Antibody mutants against a Cro/Cl family transcriptional regulator

An isoleucine, ringed by lysines on a helix near the N terminus, marks the site on this target, a Cro/Cl family transcriptional regulator from Bacillota. The binder is an antibody Fv. All structures and binding effects here are computed rather than measured, and they may be mistaken.

Target sequence: MLNHKMKIARMEKGYTQQQLAQKIGITRQTISLIEKGAYNPSLKLCMEICYELEKTLDQLFWIDKEGD

Starting design: VH: QVQLVQSGAEVKETGESLNISCKVSGNNFTDYVISWVRQMPGNGLEWMGRIFLIWLRTNYRPSFQGHVTISADKSTSTAYLQWRSLKASDTAMYYCARINLEAVINPPLLNDSLIWGQGTMVTVSS VL: EIVMTQSPLTLPVTPGAPASISCRSSQSVLNDDGDDALDWYLQKPGQSPQLLIYLVSNRYSGVPDRFSGSGSGTDFTLKISRVEAEDVGVYYCMQSTPLPDFGQGTRLEIK

The predicted pose of the binder on its target:
């Protein structure tokens, strides 16, 4: 499942995938896989991403049928 | 054939505040990103910053960080570029541009993915 | 910030002749999707900018096929196969990874 919300939040911060990965301490490849929906991050990793991107779990990782 | 409607030309003095606006046409306000572009007299285009309307977050070109504020109001479907204290070097034409958020995150660009405003001329005398 | 350098800065062209505009970036403009994030804009006299080419070589809607883009890495080119009077204006390249930078512009003139 594509995580467009995480990609949007990263772009709002002006980060490349490499820059975000470096700040969190994971690989760029892991960030890419999360954004493509090919990797389901642990709750702890989700929280670290939310801290860095200044978003909530609901904003990035909650899946509603339709969101505005 | 659509063009964003920007507020009218401004003649100001250094030290004054200014708020210029850009009416965000389109159906769903949160579907868009609004960029502001400066063009000083006789000079080229400079990207200033943008606001993602989904969460109202901004990016700024570092040289504009702290000098201008980009904002938007969903209830009036309007984006703003604001100065607290104008400088003579702020004399320029200012354009807003609307791009579909989907086109930003997932090219390619489709019809009507990018629409420009007509520009707002700001003249700041000392 | 990535410095985008265009050449020539002024390009006089005889009607019907080809034109070529160069754009060089100070560093790679490759984005996270593996595309060179390089676009071309035209600003006709007295008008707002308009997009011509995105991601190096893709023509935007309504752009005539006499406009083409090419390049990779740090070197990019916009070509106009046969210049028409309506093509007069200033051409800008722009990179957007992660934040946009415009080139200084190339003024195309009809001679």
């Amino acid at each position: 499942m594509l995580n467009h919300k995480m990609k949007i939040a990263r772009m709002e911060k002006g980060y490349t995938q490499q820059q975000l990965a470096q700040k969190i301490g994971i690989t760029r490849q892991t960030i890419s896989l999360i954004e493509k929906g090919a990797y389901n991050p642990s709750l702890k990793l989700c929280m670290e991403i939310c801290y860095e991107l200044e978003k909530t779990l609901d904003q990035l990782f909650w899946i509603d049928k339709e969101g505005d | 054939q659509v063009q964003l409607v920007q507020s009218g030309a401004e003649v100001k003095e250094t030290g004054e505040s200014l708020n210029i606006s850009c009416k965000v046409s389109g159906n769903n306000f949160t579907d868009y990103v609004i960029s502001w572009v400066r063009q000083m007299p006789g000079n080229g285009l400079e990207w200033m910053g943008r606001i993602f309307l989904i969460w109202l977050r901004t990016n700024y070109r570092p040289s504009f960080q702290g000098h201008v504020t980009i904002s938007a109001d969903k209830s009036t479907s309007t984006a703003y570029l604001q100065w607290r204290s104008l400088k003579a070097s702020d004399t320029a034409m200012y354009y807003c541009a609307r791009i579909n958020l989907e086109a930003v995150i997932n090219p390619p660009l489709l019809n009507d993915s990018l629409i420009w405003g007509q520009g707002t001329m700001v003249t700041v005398s000392s | 910030e990535i410095v985008m350098t265009q050449s020539p800065l002024t390009l006089p062209v005889t009607p019907g002749a080809p034109a070529s505009i160069s754009c060089r970036s100070s560093q790679s403009v490759l984005n996270d999707d593996g595309d060179d994030a390089l676009d071309w804009y035209l600003q006709k006299p007295g008008q707002s900018p308009q997009l011509l080419i995105y991601l190096v070589s893709n023509r935007y809607s309504g752009v005539p096929d006499r406009f083409s883009g090419s390049g990779s890495g740090t070197d990019f080119t916009l070509k106009i196969s046969r210049v028409e009077a309506e093509d007069v204006g200033v051409y800008y390249c722009m990179q957007s990874t992660p934040l946009p930078d415009f080139g200084q512009g190339t003024r195309l003139e009809i001679k």

Binder residues carry the prefix H: or L: for the heavy or light chain, and target residues carry none. Numbering is sequential along each chain and follows no antibody scheme.

The isoleucine is I8. At the start, H:I54 and H:W55 of CDR-H2 meet it, as do H:L101 and H:I105 of CDR-H3. H:F52 covers M11 and E12, and the light chain reaches K7, R10 and the loop around T16. Each mutant is built on the running best, initially the starting design, and compared with it.

The H:W55→T mutant is predicted to bind more weakly than the running best. The tryptophan lies across K5, I8, A9, E12 and K55, whereas the threonine mutant cannot be placed reliably on the target. A broad indole can cover both nonpolar residues and the carbon stems of charged ones, a span that threonine probably cannot match. Tryptophan stays.

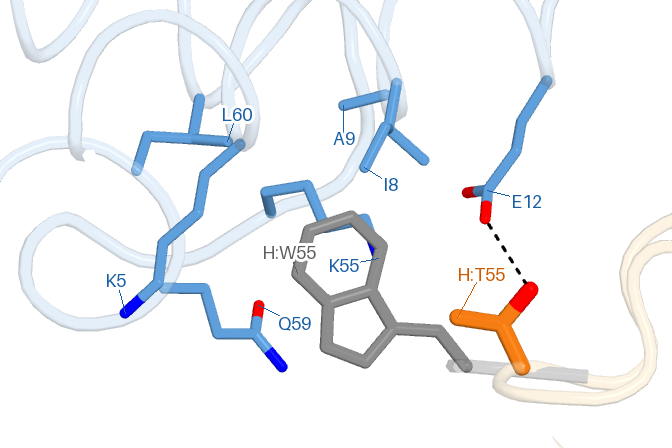
H:W55→T near target K5, I8, A9, E12 and K55, with the old side chain gray, the new one orange and target residues blue. Only one of the repeated predictions is pictured each time, with dashes for its possible hydrogen bonds; the text goes by what most predictions agree on, which may be fewer bonds.

In the H:W55→Y/L:P98→M mutant, predicted recognition of the target is far poorer than in the running best. The mutations replace both the indole over I8 and the CDR-L3 proline against G14 and T16, and no dependable binding arrangement emerges. Tyrosine is aromatic but smaller and differently shaped, which may matter, though the loss cannot be assigned to either mutation alone. Both are dropped.

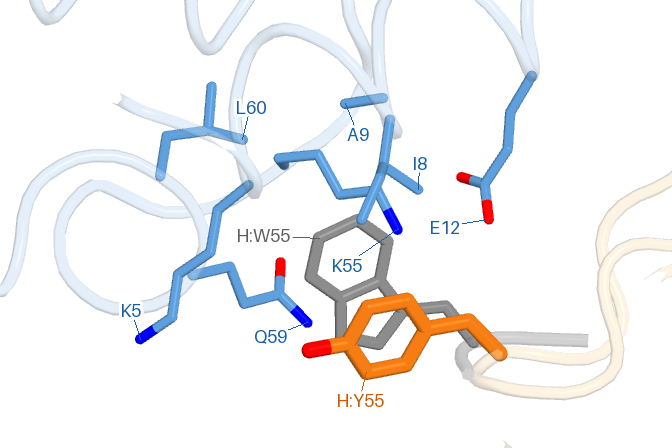
H:W55→Y with target K5, I8, A9, E12 and K55.

In silico, L:P98→I should raise affinity for the target. The proline touches G14 and T16; isoleucine keeps those contacts and adds Y15. Glycine leaves the backbone of this target loop exposed, and a branched nonpolar side chain plausibly lies along it more fully than the compact proline ring. This mutant becomes the running best.

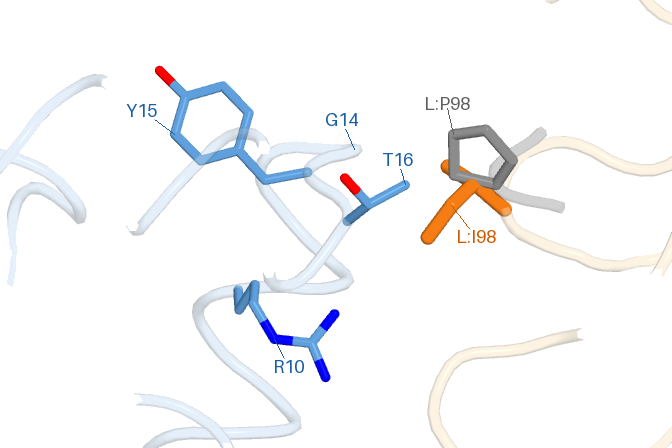
L:P98→I beside target R10, G14, Y15 and T16.

If H:F52→P is tested, it should come out far behind the running best. The phenyl ring rests against M11 and E12, and with proline the position of the antibody becomes uncertain. Proline removes most of that nonpolar cover and restricts the backbone of CDR-H2, so it may also disturb H:I54 and H:W55. The mutation is set aside.

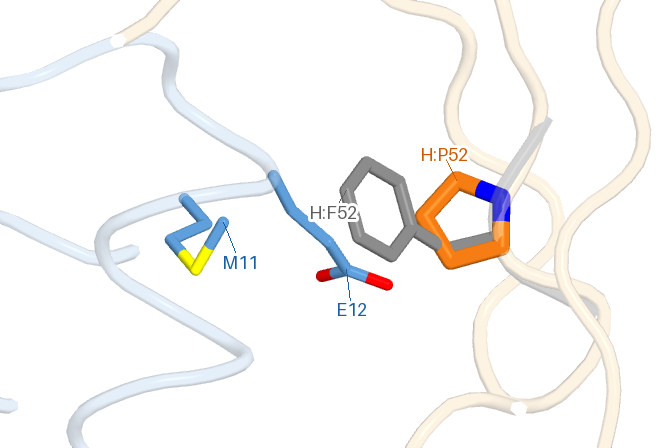
H:F52→P, overlaid on the earlier design's pose, with target M11 and E12.

Assessed by computation, H:R50→Q/H:F52→R badly underperforms the running best. H:R50, also in CDR-H2, only grazes M11, while H:F52 sits firmly against M11 and E12. The double mutant has no trustworthy placement, so nothing shows the new arginine pairing with E12. Losing the ring is a likely cause, given the proline result, but the mutations are not separated. Neither is kept.

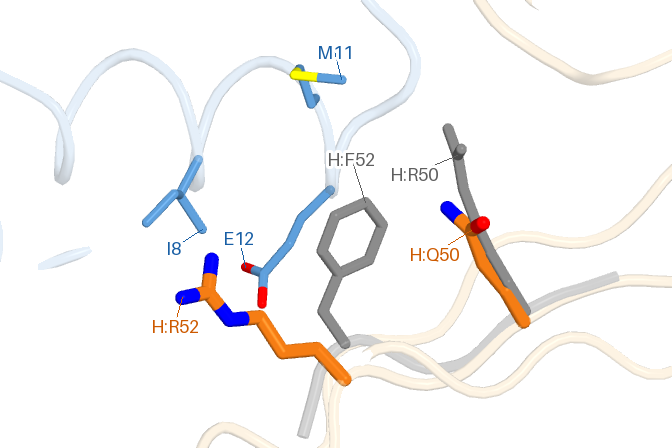
H:R50→Q/H:F52→R, overlaid on the earlier design's pose, with target I8, M11 and E12.

The H:I54→L/L:I98→Y mutant's engagement with the target likely fades. Leucine meets K5 and I8 just as isoleucine does, but the tyrosine retains only T16, giving up G14 and Y15. That suggests a large ring fits this loop poorly, although a cost from the leucine cannot be excluded. Both isoleucines remain.

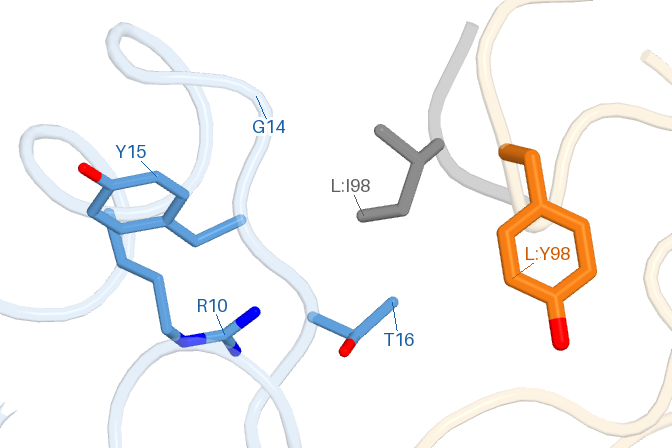
L:I98→Y beside target R10, G14, Y15 and T16.

Set against the running best, the H:F52→N mutant is expected to bind far more weakly. The ring over M11 and E12 gives way to a short polar amide, and again the complex cannot be modelled with confidence. Asparagine lacks proline's backbone restriction, so the simplest reading of all the mutants here is that M11 and the stem of E12 need a broad nonpolar face. Phenylalanine stays.

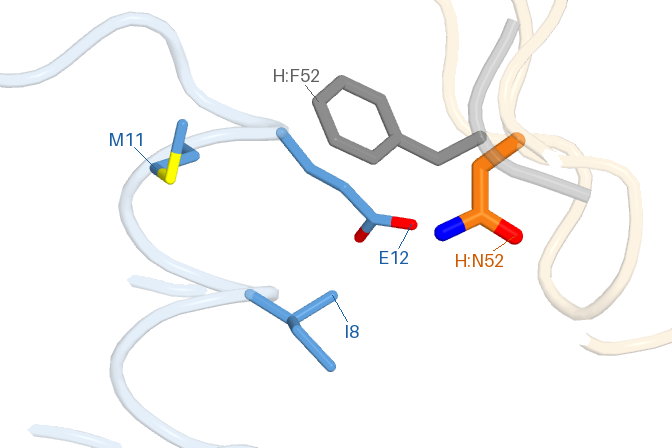
H:F52→N, overlaid on the earlier design's pose, with target I8, M11 and E12.

With H:W55→K, modelled recognition falls far below that of the running best. No reliable arrangement replaces the one in which the indole spans I8 and its neighbours. Lysine offers a narrow, flexible chain in place of a flat surface, and its charge, though complementary to E12, may be unwelcome near target K5 and K55. It is not carried forward.

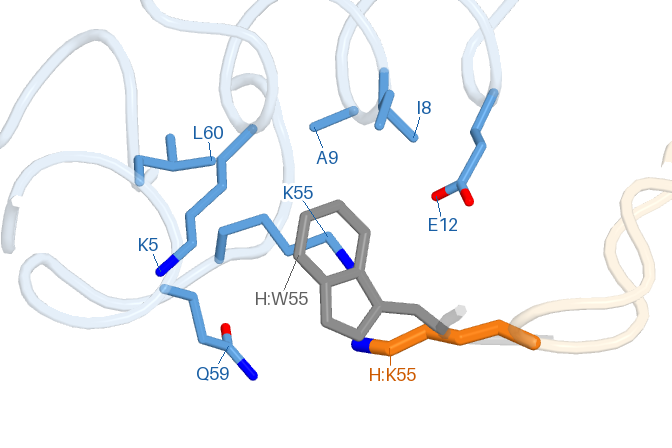
H:W55→K among target K5, I8, A9, E12 and K55.

Computationally, H:D112→N should increase affinity for the target. Neither residue at this CDR-H3 position makes a lasting target contact, and elsewhere H:V104 loosens its contact with M11. The contacts therefore do not explain the gain. Removing a negative charge might alter how the loop settles, but that is a guess. This mutant is the new running best.

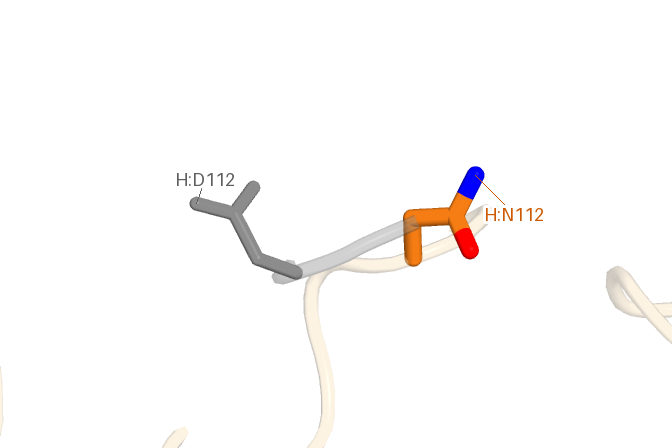
H:D112→N, with no target residue close enough to be drawn.

If tested, H:I105→L should finish behind the running best. In the running best this isoleucine meets H4, K7, I8 and M11, and its backbone forms a hydrogen bond with K7. Leucine keeps the bond and the contacts with K7 and I8 but loses H4 and M11. H:V104 regains M11, while H:I54 leaves K5. The residues are isomers, so shape seems to matter: branching close to the backbone may suit this part of the helix. Isoleucine is retained.

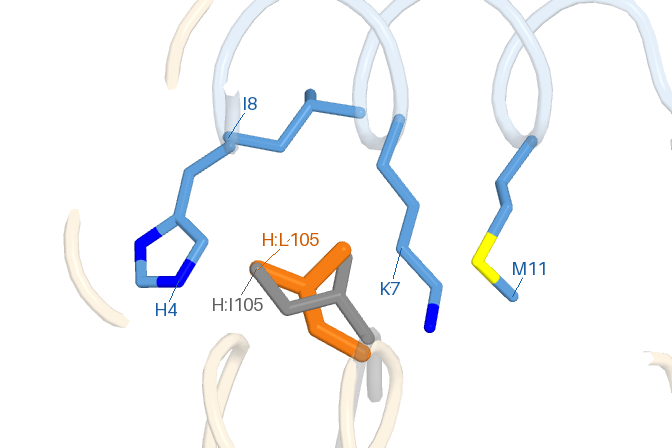
H:I105→L with target H4, K7, I8 and M11.

Assessed next, H:L101→A is predicted to underperform the running best by a wide margin. Leucine presses against I8, which alanine scarcely reaches. H:I54 also loses I8, and new contacts from H:F52 to I8 and H:W55 to Q59 do not compensate. The shorter side chain probably leaves a gap in the nonpolar cluster around I8, so even a residue with a small footprint can matter greatly. Leucine stays.

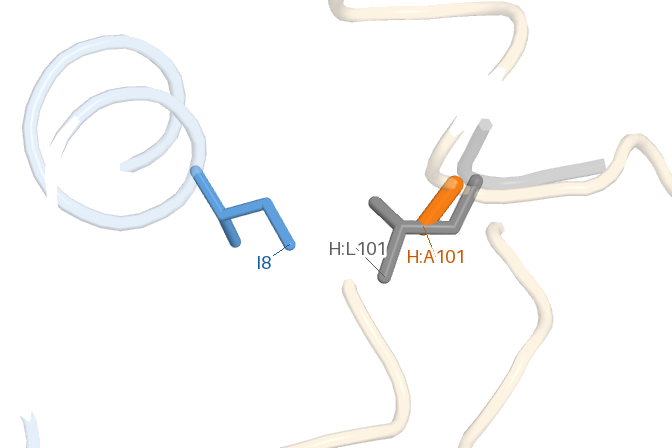
H:L101→A beside target I8.

The H:N59→D mutant's engagement with the target likely fades sharply. This CDR-H2 asparagine forms a hydrogen bond with the backbone of E12, whereas aspartate holds no stable contact. The antibody shifts: H:F52 leaves E12, H:I54 leaves K5 and I8, H:W55 picks up M11, and H:R57 reaches G14 and the M11 backbone. An amide can donate a hydrogen bond to a backbone carbonyl and a carboxylate cannot, so the mutation probably removes an anchor while putting negative charge near E12. It is discarded.

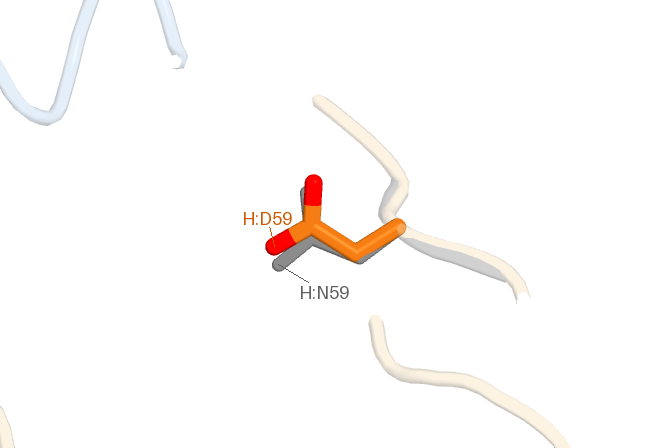
H:N59→D, with the old binder overlaid on the new pose and no target residue close enough to be drawn.

The H:T58→S/H:V104→I mutant is predicted to bind more tightly than the running best. Position 58 in CDR-H2 only brushes E12 with either residue. In CDR-H3, isoleucine rests against M11 where valine makes just marginal contact. H:R57 gains a hydrogen bond to the L53 backbone, while H:I105 gives up M11 and L:D32 gives up T16. The extra carbon reaching the methionine is a plausible contributor, but neither mutation is tried alone. Both enter the running best.

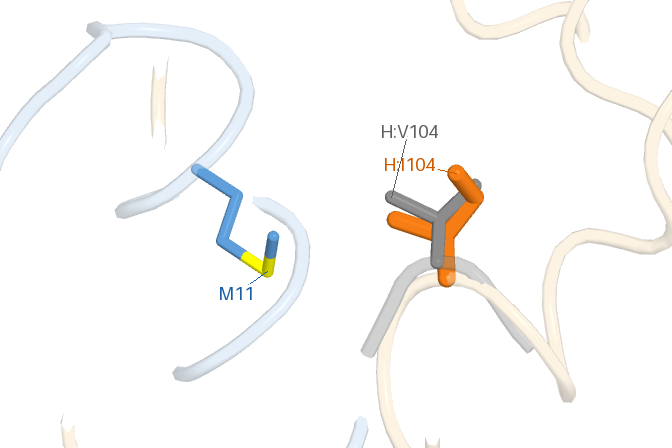
H:V104→I beside target M11.

In the H:W55→L mutant, recognition is computed to be much poorer than in the running best. The indole still covers K5, I8, A9, E12 and K55 in the running best, and leucine yields no credible placement. Nonpolar character alone appears insufficient, and the breadth and flatness of tryptophan seem to count. The running best is unchanged.

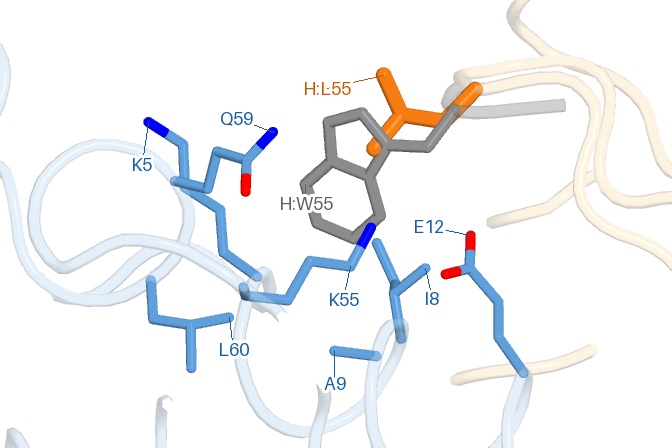
H:W55→L with target K5, I8, A9, E12 and K55.

In silico, H:I105→M should lower affinity for the target. Methionine preserves the backbone hydrogen bond to K7 and the contact with I8, but no longer lies against H4 or K7. Like leucine, it lacks a branch next to the backbone and loses H4, which supports a preference for the shape of isoleucine. The mutation is dropped.

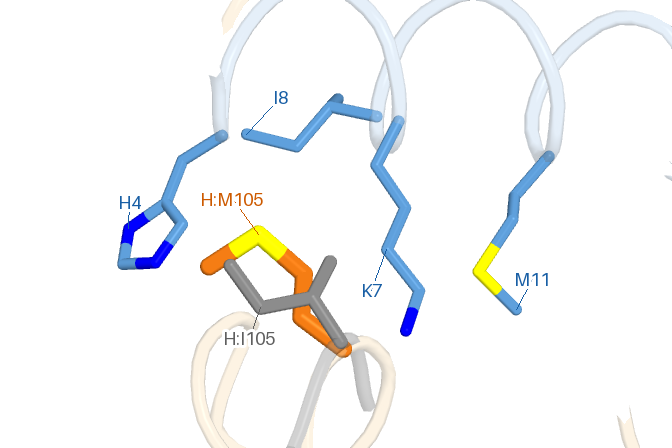
H:I105→M with target H4, K7, I8 and M11.

If H:W55→G is tested, it should trail the running best. Of the patch covered by the indole, glycine keeps only a faint touch on E12, and H:I54 loses K5 and I8. H:R57 now meets K55, and L:D32 forms a salt bridge with K7 but approaches the like-charged E35. Lost coverage fits every replacement at this position, though the contacts do not explain why glycine and threonine cost less than leucine and lysine. Tryptophan stays.

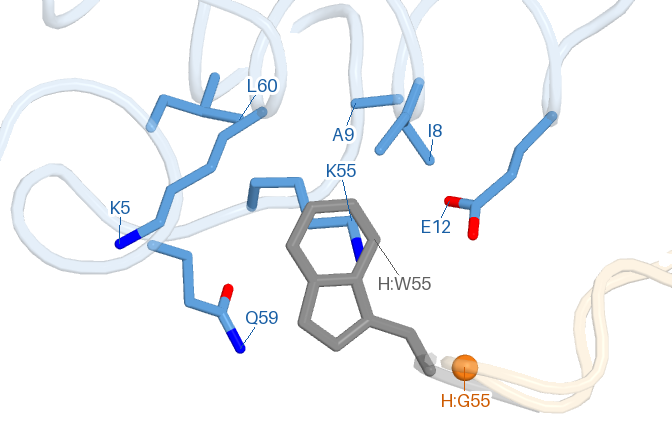
H:W55→G with target K5, I8, A9, E12 and K55.

The best design overall carries H:T58→S/H:V104→I/H:D112→N/L:P98→I. It is predicted to bind far better than the start, and its interface is modelled with confidence.

Final design: VH: QVQLVQSGAEVKETGESLNISCKVSGNNFTDYVISWVRQMPGNGLEWMGRIFLIWLRSNYRPSFQGHVTISADKSTSTAYLQWRSLKASDTAMYYCARINLEAIINPPLLNNSLIWGQGTMVTVSS VL: EIVMTQSPLTLPVTPGAPASISCRSSQSVLNDDGDDALDWYLQKPGQSPQLLIYLVSNRYSGVPDRFSGSGSGTDFTLKISRVEAEDVGVYYCMQSTILPDFGQGTRLEIK

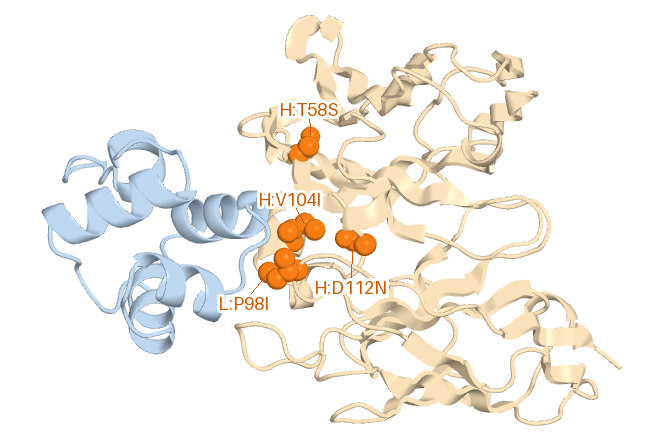
The whole final complex, with the target pale blue, the binder pale orange and side chains that differ from the start shown as orange spheres.

For this target, the predictions favor close nonpolar cover of the helix bearing I8 and M11. That means tryptophan at H:55 across I8 and its neighbours, phenylalanine at H:52 over M11 and E12, leucine at H:101 against I8, and isoleucine at H:105 reaching H4, K7 and I8. H:I54 completes the cluster. Isoleucine is also favored at L:98, along G14, Y15 and T16, and at H:104 against M11, although the latter is supported only together with H:S58.

Around this core, the predictions favor a hydrogen bond donor at H:59 for the backbone of M11 and E12, and asparagine over aspartate at H:112 for reasons that remain unclear. Salt bridges from H:R57 to E54, L:D32 to R10 and L:D33 to K7 border the modelled interface, but no mutation tests them. The changes to avoid are smaller or charged replacements for the CDR-H2 aromatics, shortening H:L101, leucine or methionine at H:105, a carboxylate at H:59 and, less certainly, a bulky ring at L:98.